Researcher: The target is a DUF4362 domain-containing protein from Desulfitobacteriaceae: MSLTACSALFPYYSSNKAIENGDVVVSGSKIYNIDKLDKFIDSINRGEKTKVQIDKYNIKNNPAMYIIEFDGKLLSYSFARPSDDDSKDILAGVNPEIEKASREENEDGINYYLTDNRGVKTCIFTVPK

The starting antibody Fv, numbered sequentially along each chain (H: heavy, L: light, target residues unprefixed), is: VH: QVQLQESGPGLVKPSQTLSLTCTVSAYPIHFLYLENWIRQHPGKGLEWIGYIFPFGKPKYNPSLKSRVTISRDTSKNQFSLKLSSVTAADTAVYYCARMDVFDFEDSWGQGTTLTVSS VL: DIQMTQSPSSLSASVGDRVTITCRASQNIGYNVAWYQQKPGKVPKPLIYSASDLESGVPSRFSGSGSGTDFTLTISSLQPEDVATYFCHQFSLQSWTFGAGTKLELK

Folding the sequences together gives this model.
């Protein structure tokens, strides 16, 4: 059994694969699957368990991956880069209680917000014009 | 453009707690960014103090961990540094900086000089 | 704890010279390295991120290379305005560290 010649045993996460999987993908100036972020916002406002992954590809076509999960009350999130084993724990241990989500369109673009149980509003993504 | 500005007392006596605040303007608090404190001793290089993320626990330089607290007030677009039990060795220019977790691009404040003198 | 060993600590060169500054990480950090330029009395300015990617507005005579543990900042043809101190910076999740700096002066 040889593992070195079989690409199926050594996965990499291309931007095309990410788009097919339904991730929100940022590559250059293009954003793919933004409707998945809209769905994520809607699910939070209905109190429903939901998850979104946001992948940004650099000029070397390497991703940085940001995963946001909502369990119906608490948010959890993680950050990962496939080439950086240490990156996955950068956000661990923080689980804010989220009461609502919103999007706001202005002259600079569309901003996506989460509002916690203290009323604090945090931007999670910006779609520029 | 995001802009960061440090503020603090300028002069602190030995054994007191240093307290600095960084105000972020022109761009909202965004959880794809890490908010950092960095210092530079006179004529020396840069020393990372720690960072905090939007909903996260802070992470500190191990050499300072026992004396440092970093906190955030997102309603004011501010984050703060407290360094306890200061000595003359803590005299430095203190910078706040924001780093994009995707690209590691960053923006720095102008720095504020903090002198520890009796 | 990741150490960044930067060399040389100082360097004199003439206009037009090729200048090379190195950093070595105490363990594999992929390409999680940035380079900064700092002029006297000024805030550090980023030049290079992700080991080799130029920041916007940085002249093309600056380049970065390396991955893993060995990293290099190169100025292909030194200009007078490049007189500064240069720092490498590693970004990994355990701690962030800076190299000690390289003071670059004109001959």
């Amino acid at each position: 059994m040889s593992l070195t010649a079989c690409s199926a045993l050594f996965p990499y996460y291309s931007s095309n694969k990410a788009i097919e999987n339904g991730d929100v993908v940022v590559s250059g100036s293009k954003i793919y699957n933004i409707d998945k972020l809209d769905k994520f916002i809607d699910s939070i406002n209905r109190g429903e368990k939901t998850k979104v992954q946001i992948d940004k590809y650099n000029i070397k076509n390497n991703p940085a991956m940001y995963i946001i999960e909502f369990d119906g009350k608490l948010l959890s999130y993680s950050f990962a880069r496939p080439s950086d084993d240490d990156s996955k724990d950068i956000l661990a241990g923080v689980n804010p209680e989220i009461e609502k989500a919103s999007r706001e369109e202005n002259e600079d673009g569309i901003n996506y917000y989460l509002t916690d149980n203290r009323g604090v509003k945090t931007c999670i993504f910006t779609v520029p014009k | 453009q995001v802009q960061l500005q440090e503020s603090g007392p300028g002069l602190v006596k030995p054994s007191q707690t240093l307290s600095l605040t960084c105000t972020v303007s022109a761009y909202p608090i965004h959880f794809l960014y890490l908010e950092n404190w960095i210092r530079q001793h006179p004529g020396k290089g840069l020393e990372w103090i720690g960072y905090i993320f939007p909903f996260g626990k802070p992470k500190y330089n191990p050499s300072l961990k026992s004396r440092v607290t970093i906190s955030r007030d997102t309603s004011k677009n501010q984050f703060s540094l407290k360094l306890s039990s200061v000595t003359a060795a803590d005299t430095a220019v203190y910078y706040c900086a924001r780093m994009d977790v995707f690209d590691f691009e960053d923006s720095w404040g102008q720095g504020t000089t903090l002198t520890v003198s009796s | 704890d990741i150490q960044m060993t930067q060399s040389p600590s100082s360097l004199s060169a003439s206009v037009g010279d090729r200048v090379t500054i190195t950093c070595r990480a105490s363990q594999n950090i992929g390409y999680n390295v940035a380079w900064y330029q700092q002029k006297p009395g000024k805030v550090p300015k980023p030049l290079i991120y992700s080991a080799s990617d130029l920041e916007s507005g940085v002249p093309s005579r600056f380049s970065g290379s390396g991955s893993g543990t060995d990293f290099t900042l190169t100025i292909s043809s030194l200009q007078p305005e490049d007189v500064a101190t240069y720092f490498c910076h590693q970004f990994s999740l355990q701690s962030w560290t800076f190299g000690a700096g390289t003071k670059l002066e004109l001959k």

Modeller: All structures and binding outcomes here are computed predictions, not assay measurements.

Researcher: What's the verdict on H:Y51A+H:F102M?

Modeller: Neutral: predicted binding is about unchanged, so the starting design remains the reference, our best so far. In CDR-H2, alanine gives up the tyrosine's contact with I90. In CDR-H3, methionine keeps K56 and A64 and reaches D55, but leaves Y66 and F79. New hydrogen bonds from H:H30 and H:T74 to the target backbone may offset these losses.

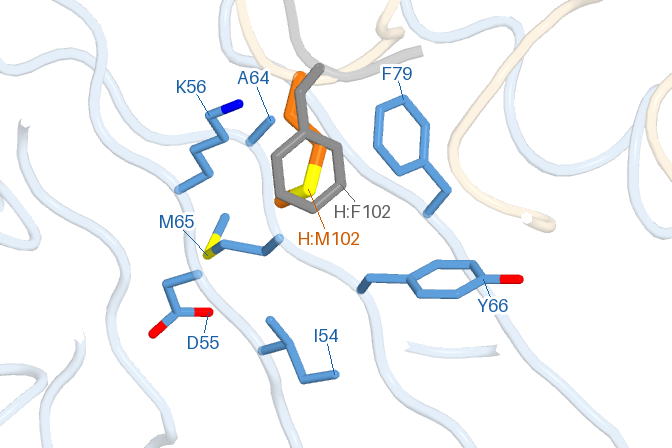
H:F102M near K56, A64, Y66 and F79, with the old side chain gray, the new one orange and target residues blue. In every panel, a dashed line is a polar contact in that particular model; some don't hold up in repeat predictions, and the text doesn't count them.

Researcher: True or false: relative to the reference, H:G56I would favor binding.

Modeller: False; modelled binding is essentially unaffected. This CDR-H2 glycine only grazes V94, whereas isoleucine rests against L91 and G93, and L:L93 gains contacts with D89 and L91. The extra contact brings no evident benefit, and the reference stays.

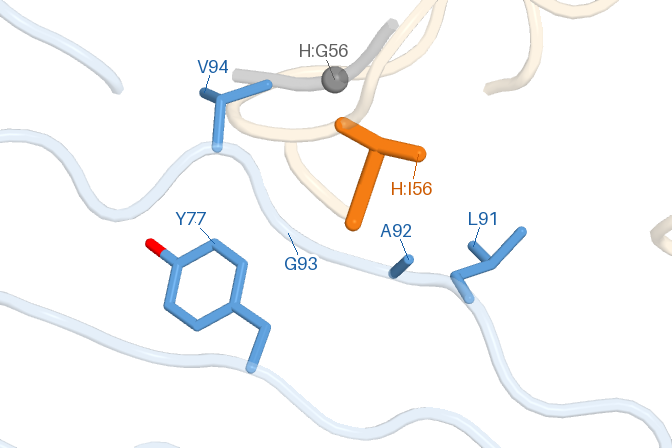
H:G56I beside L91, G93 and V94.

Researcher: Does H:Y27L+H:F102D+L:Y31Q+L:L93E raise, lower or preserve binding?

Modeller: It lowers predicted binding sharply. No reliable pose emerges, so only the old contacts offer clues. H:F102 lies against K56, A64, Y66 and F79, and L:L93 against D86 and I90, while L:Y31 meets N62 and H:Y27 has no lasting partner. Carboxylates may be costly to bury in those first two sites, but no single mutation can be blamed.

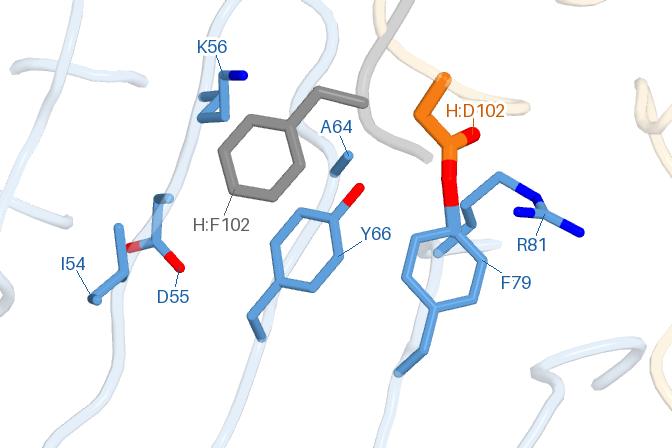
H:F102D with K56, A64, Y66 and F79.

Researcher: Does L:F91Y strengthen binding?

Modeller: No, computed binding stays about the same. The CDR-L3 phenylalanine makes no consistent contact. The tyrosine hydrogen-bonds to R81, but through its backbone, which needs no added hydroxyl. Meanwhile H:D100 loses its salt bridge to K56, possibly cancelling the gain.

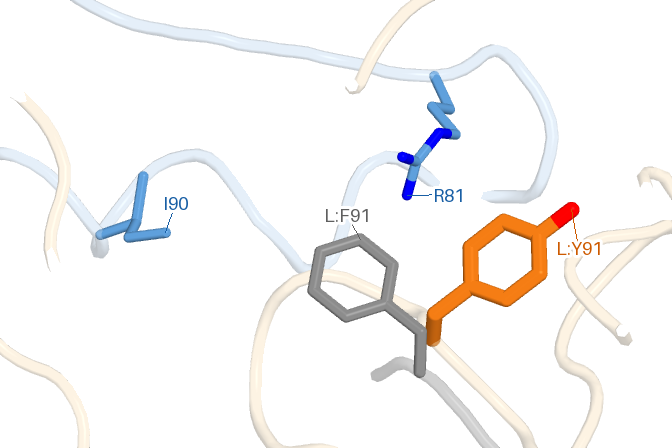
L:F91Y near R81 and I90.

Researcher: Does H:F31W+H:F55K+H:F104Q+L:S52A make the antibody less effective at binding?

Modeller: Yes, less effective in the prediction, with a placement too uncertain to describe. In the reference, H:F31 sits among Y66, I68 and I124, H:F55 among L75, Y77, P96 and T122, and H:F104 against R81, while L:S52 hydrogen-bonds to K60. Added bulk or charge in those largely nonpolar patches could hurt, as could removing the serine hydroxyl.

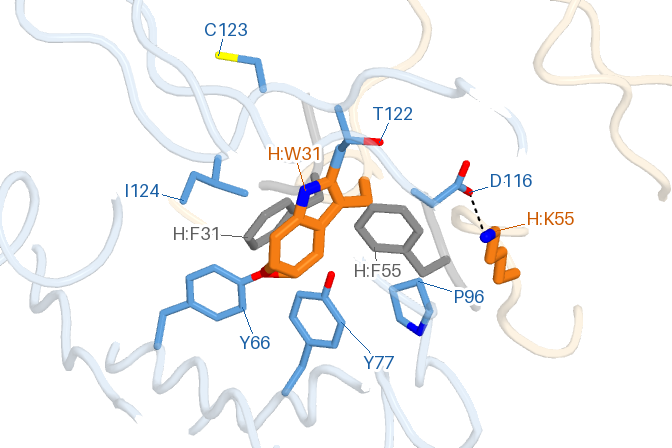
H:F31W+H:F55K with Y66, Y77, P96 and I124.

Researcher: What's the verdict on H:P28V?

Modeller: Favorable: predicted binding improves, and this becomes the reference. The CDR-H1 proline rests on C123, while valine only brushes Y113 and C123, so the benefit probably arises elsewhere. Removing proline's backbone constraint may let the loop settle differently. H:I29 now meets T122, the H:V101 backbone hydrogen-bonds to R81, and L:D53 bonds to N58, although H:H30 leaves I124 and H:F104 leaves R81.

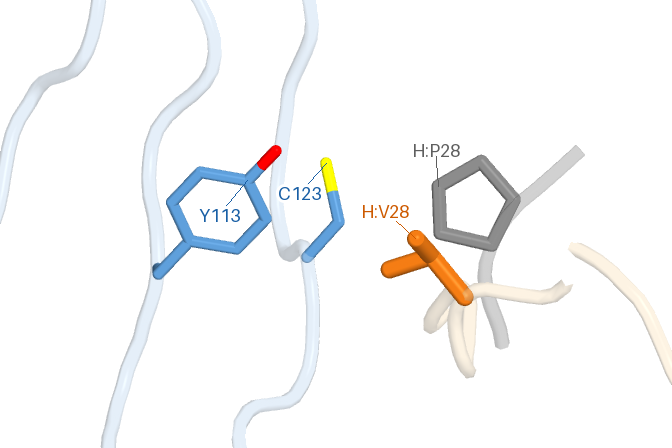
H:P28V beside Y113 and C123.

Researcher: True or false: H:F31K+H:D100S would favor binding over this new reference.

Modeller: False; it is expected to disfavor binding. Lysine touches only C123, giving up the ring's packing against Y66, I68, Y77 and I124. Serine in CDR-H3 loses the salt bridge to K56. The pose shifts, and H:I29 loses its backbone bond to C123. Lost hydrophobic burial and lost charge pairing are both plausible causes.

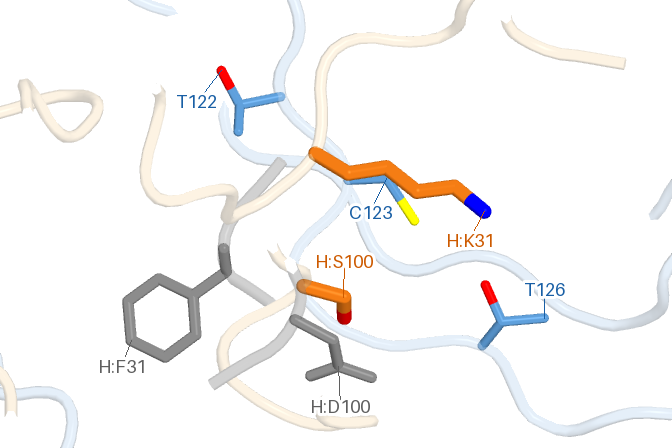
H:F31K+H:D100S with T122, C123 and T126, the old binder overlaid on the new pose.

Researcher: Does H:I29W+L:L93I raise, lower or preserve binding?

Modeller: It lowers modelled binding. Tryptophan keeps the CDR-H1 backbone bond to C123 but loses isoleucine's packing against T122, perhaps because the large ring fits poorly. In CDR-L3, isoleucine retains F79 and I90 and adds D84 and S87. Despite other gains, the hydrogen bonds from H:V101 to R81 and L:D53 to N58 disappear. This round cannot separate the mutations.

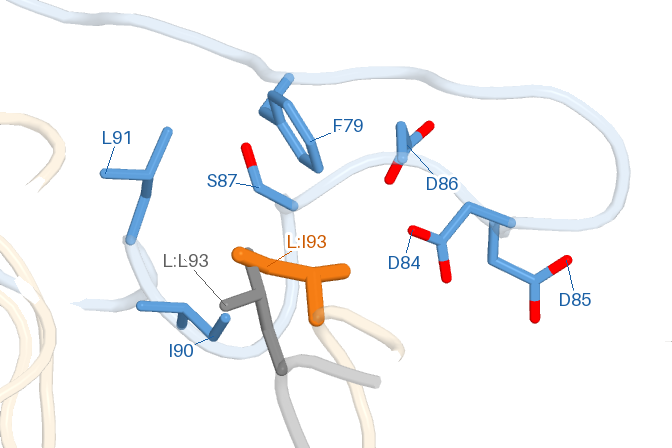
L:L93I among F79, D84, S87 and I90.

Researcher: Does H:H30P+H:F31I+H:P54F+L:Y31S strengthen binding?

Modeller: No, predicted binding gets far weaker. The antibody shifts: H:P30 meets T126 instead of C123, and H:I31 touches only Y66 and F125. H:F54 merely skims T122 through I124, and L:S31 loses the tyrosine's faint contacts around N62. Both H:I29 and H:I31 lack the backbone bonds to C123. Proline, rigid and without an amide hydrogen, may distort that pairing, though it is not tested alone.

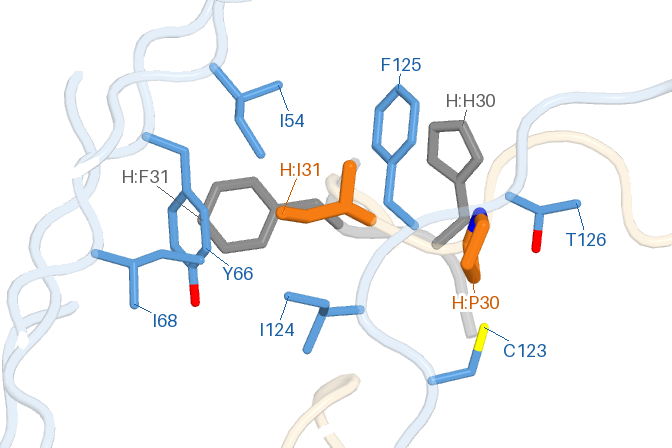
H:H30P+H:F31I with Y66, C123, F125 and T126, the old binder overlaid on the new pose.

Researcher: Does L:D53E make the antibody less effective at binding?

Modeller: No, it is predicted to be about equally effective, and the reference stands. The longer CDR-L2 acid keeps I59 but loses aspartate's packing and hydrogen bond with N58, suggesting that this bond contributes little.

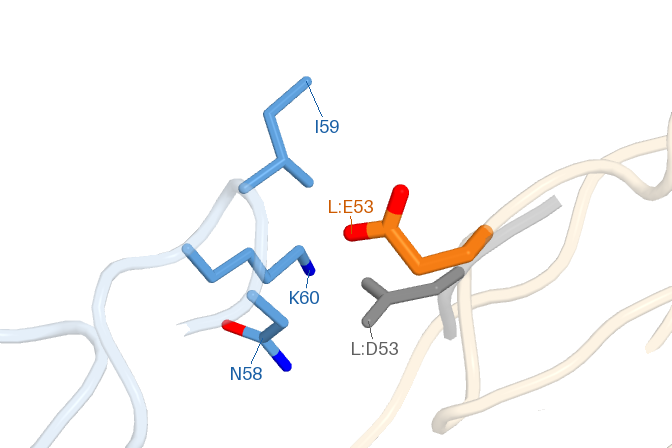
L:D53E near N58, I59 and K60.

Researcher: What's the verdict on L:L93I alone?

Modeller: Neutral, with computed binding about unchanged. Either isomer lies against F79 and I90, so this nonpolar patch seems indifferent to the branching. That points to H:I29W as the likely liability in the earlier pair. The reference keeps leucine.

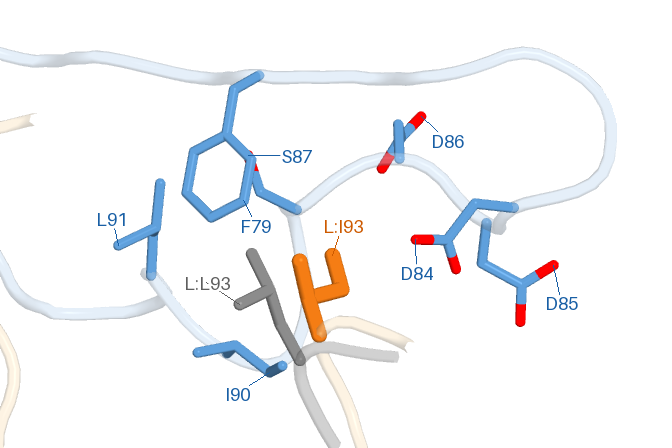
L:L93I beside F79, I90 and L91.

Researcher: True or false: H:F53D+L:N32Y would favor binding.

Modeller: True, according to the prediction, and both join the reference. In CDR-H2, aspartate trades the ring's packing against Y77 and L91 for a hydrogen bond to Y77. In CDR-L1, tyrosine replaces asparagine's hydrogen bond to R81 with packing against it, and bonds to the P82 backbone. Aromatic rings pair well with arginine, which may help, but either mutation could drive the gain.

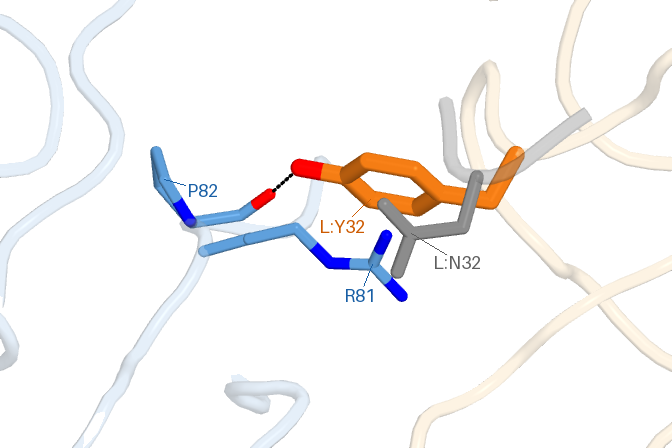
L:N32Y beside R81 and P82.

Researcher: Does L:Y31Q raise, lower or preserve binding?

Modeller: It lowers predicted binding, so tyrosine stays. This CDR-L1 ring only grazes N62, and glutamine has similarly faint contact with K60 and N62. Elsewhere H:F31 loses Y77. These small differences don't really explain the drop.

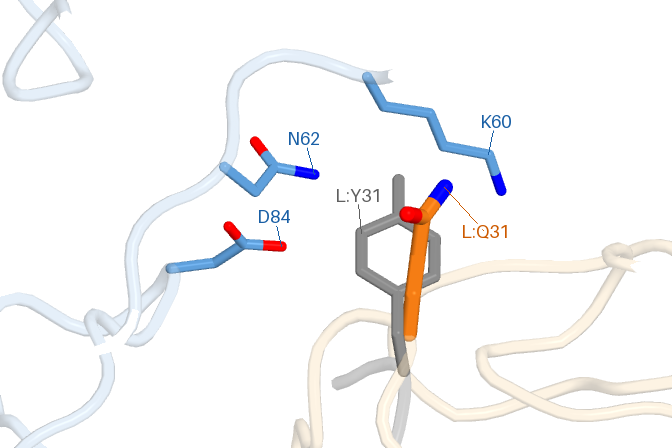
L:Y31Q near K60, N62 and D84.

Researcher: Does H:F31I+H:L32D+H:F55G+L:S52D strengthen binding?

Modeller: Yes, modelled binding strengthens, making this the reference. H:D32 exchanges leucine's packing against Y66 and F79 for a salt bridge to K56 and a hydrogen bond to Y66. L:D52 turns serine's hydrogen bond to K60 into a salt bridge. H:I31 keeps Y66, I124 and the backbone bond to C123, and adds L91, so isoleucine is workable here despite its earlier showing. H:G55 gives up Y77 and N95.

The pose shifts, bringing H:P54 onto L91, while H:D103 loses its salt bridge to K56. Better pairing with the target's lysines is a plausible explanation, but the mutations' shares are unknown.

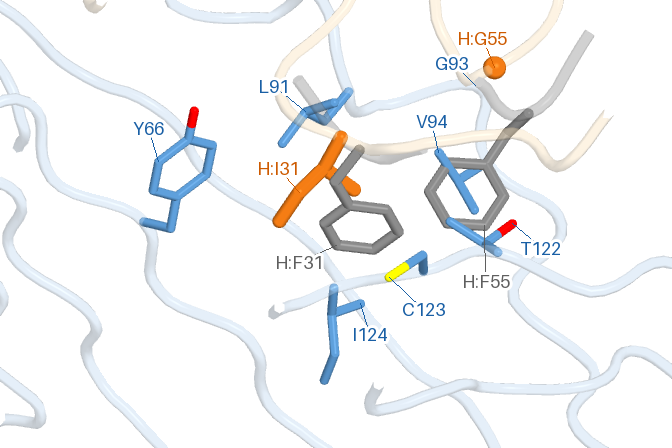
H:F31I+H:F55G with Y66, L91, V94 and I124.

Researcher: Does L:D53E make this reference less effective at binding?

Modeller: No, it is expected to bind about equally well, so aspartate stays. Glutamate keeps I59 and adds a salt bridge to K60. With L:D52 already paired to that lysine, another acid may have little to add.

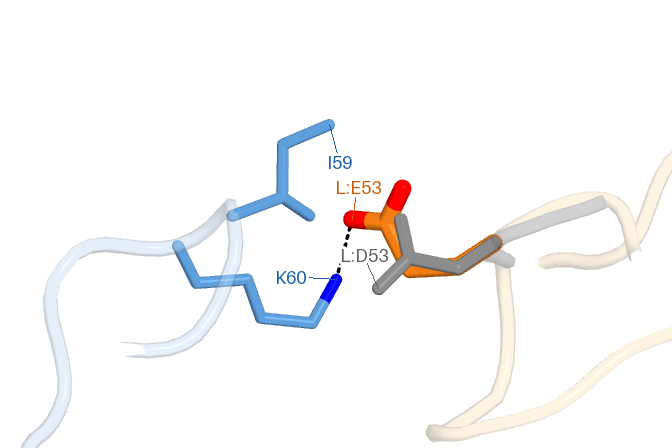
L:D53E beside I59 and K60.

Researcher: Which design is best overall?

Modeller: The one carrying H:P28V+H:F31I+H:L32D+H:F53D+H:F55G+L:N32Y+L:S52D. It is predicted to bind far better than the start, with a confidently modelled interface: VH: QVQLQESGPGLVKPSQTLSLTCTVSAYVIHIDYLENWIRQHPGKGLEWIGYIDPGGKPKYNPSLKSRVTISRDTSKNQFSLKLSSVTAADTAVYYCARMDVFDFEDSWGQGTTLTVSS VL: DIQMTQSPSSLSASVGDRVTITCRASQNIGYYVAWYQQKPGKVPKPLIYSADDLESGVPSRFSGSGSGTDFTLTISSLQPEDVATYFCHQFSLQSWTFGAGTKLELK

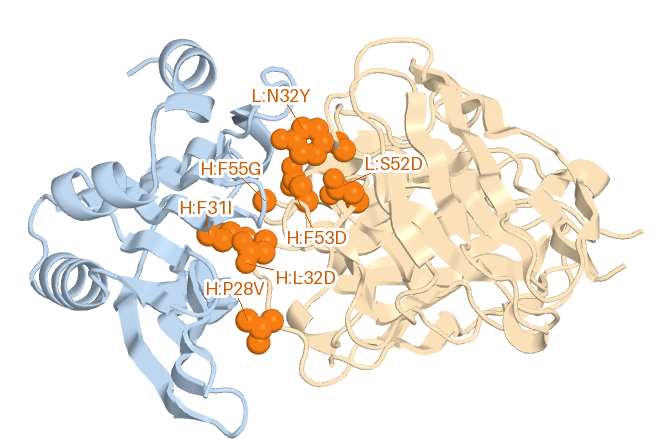
The whole final complex, with the target pale blue, the binder pale orange and side chains that differ from the start as orange spheres.

Researcher: What does this target want from a binder?

Modeller: The predictions favor a CDR-H1 whose backbone pairs with C123 through H:I29 and H:I31, with valine rather than proline just before, at H:V28. They favor hydrophobic side chains at H:I29 against T122, H:I31 against Y66, L91 and I124, H:V101 against F79, and H:F102 against K56, A64 and Y66. Acids at H:D32 and L:D52 complement K56 and K60, and aromatic L:Y32 covers R81 and P82, though these all arrive with other mutations. Tyrosine is also preferred to glutamine at L:Y31, while the CDR-H2 phenylalanines appear dispensable.

The predictions argue against tryptophan replacing H:I29 and, less certainly, against proline replacing H:H30 or charges replacing H:I31 or H:F102. Simply adding contacts, as H:G56I does, is not enough to improve predicted binding.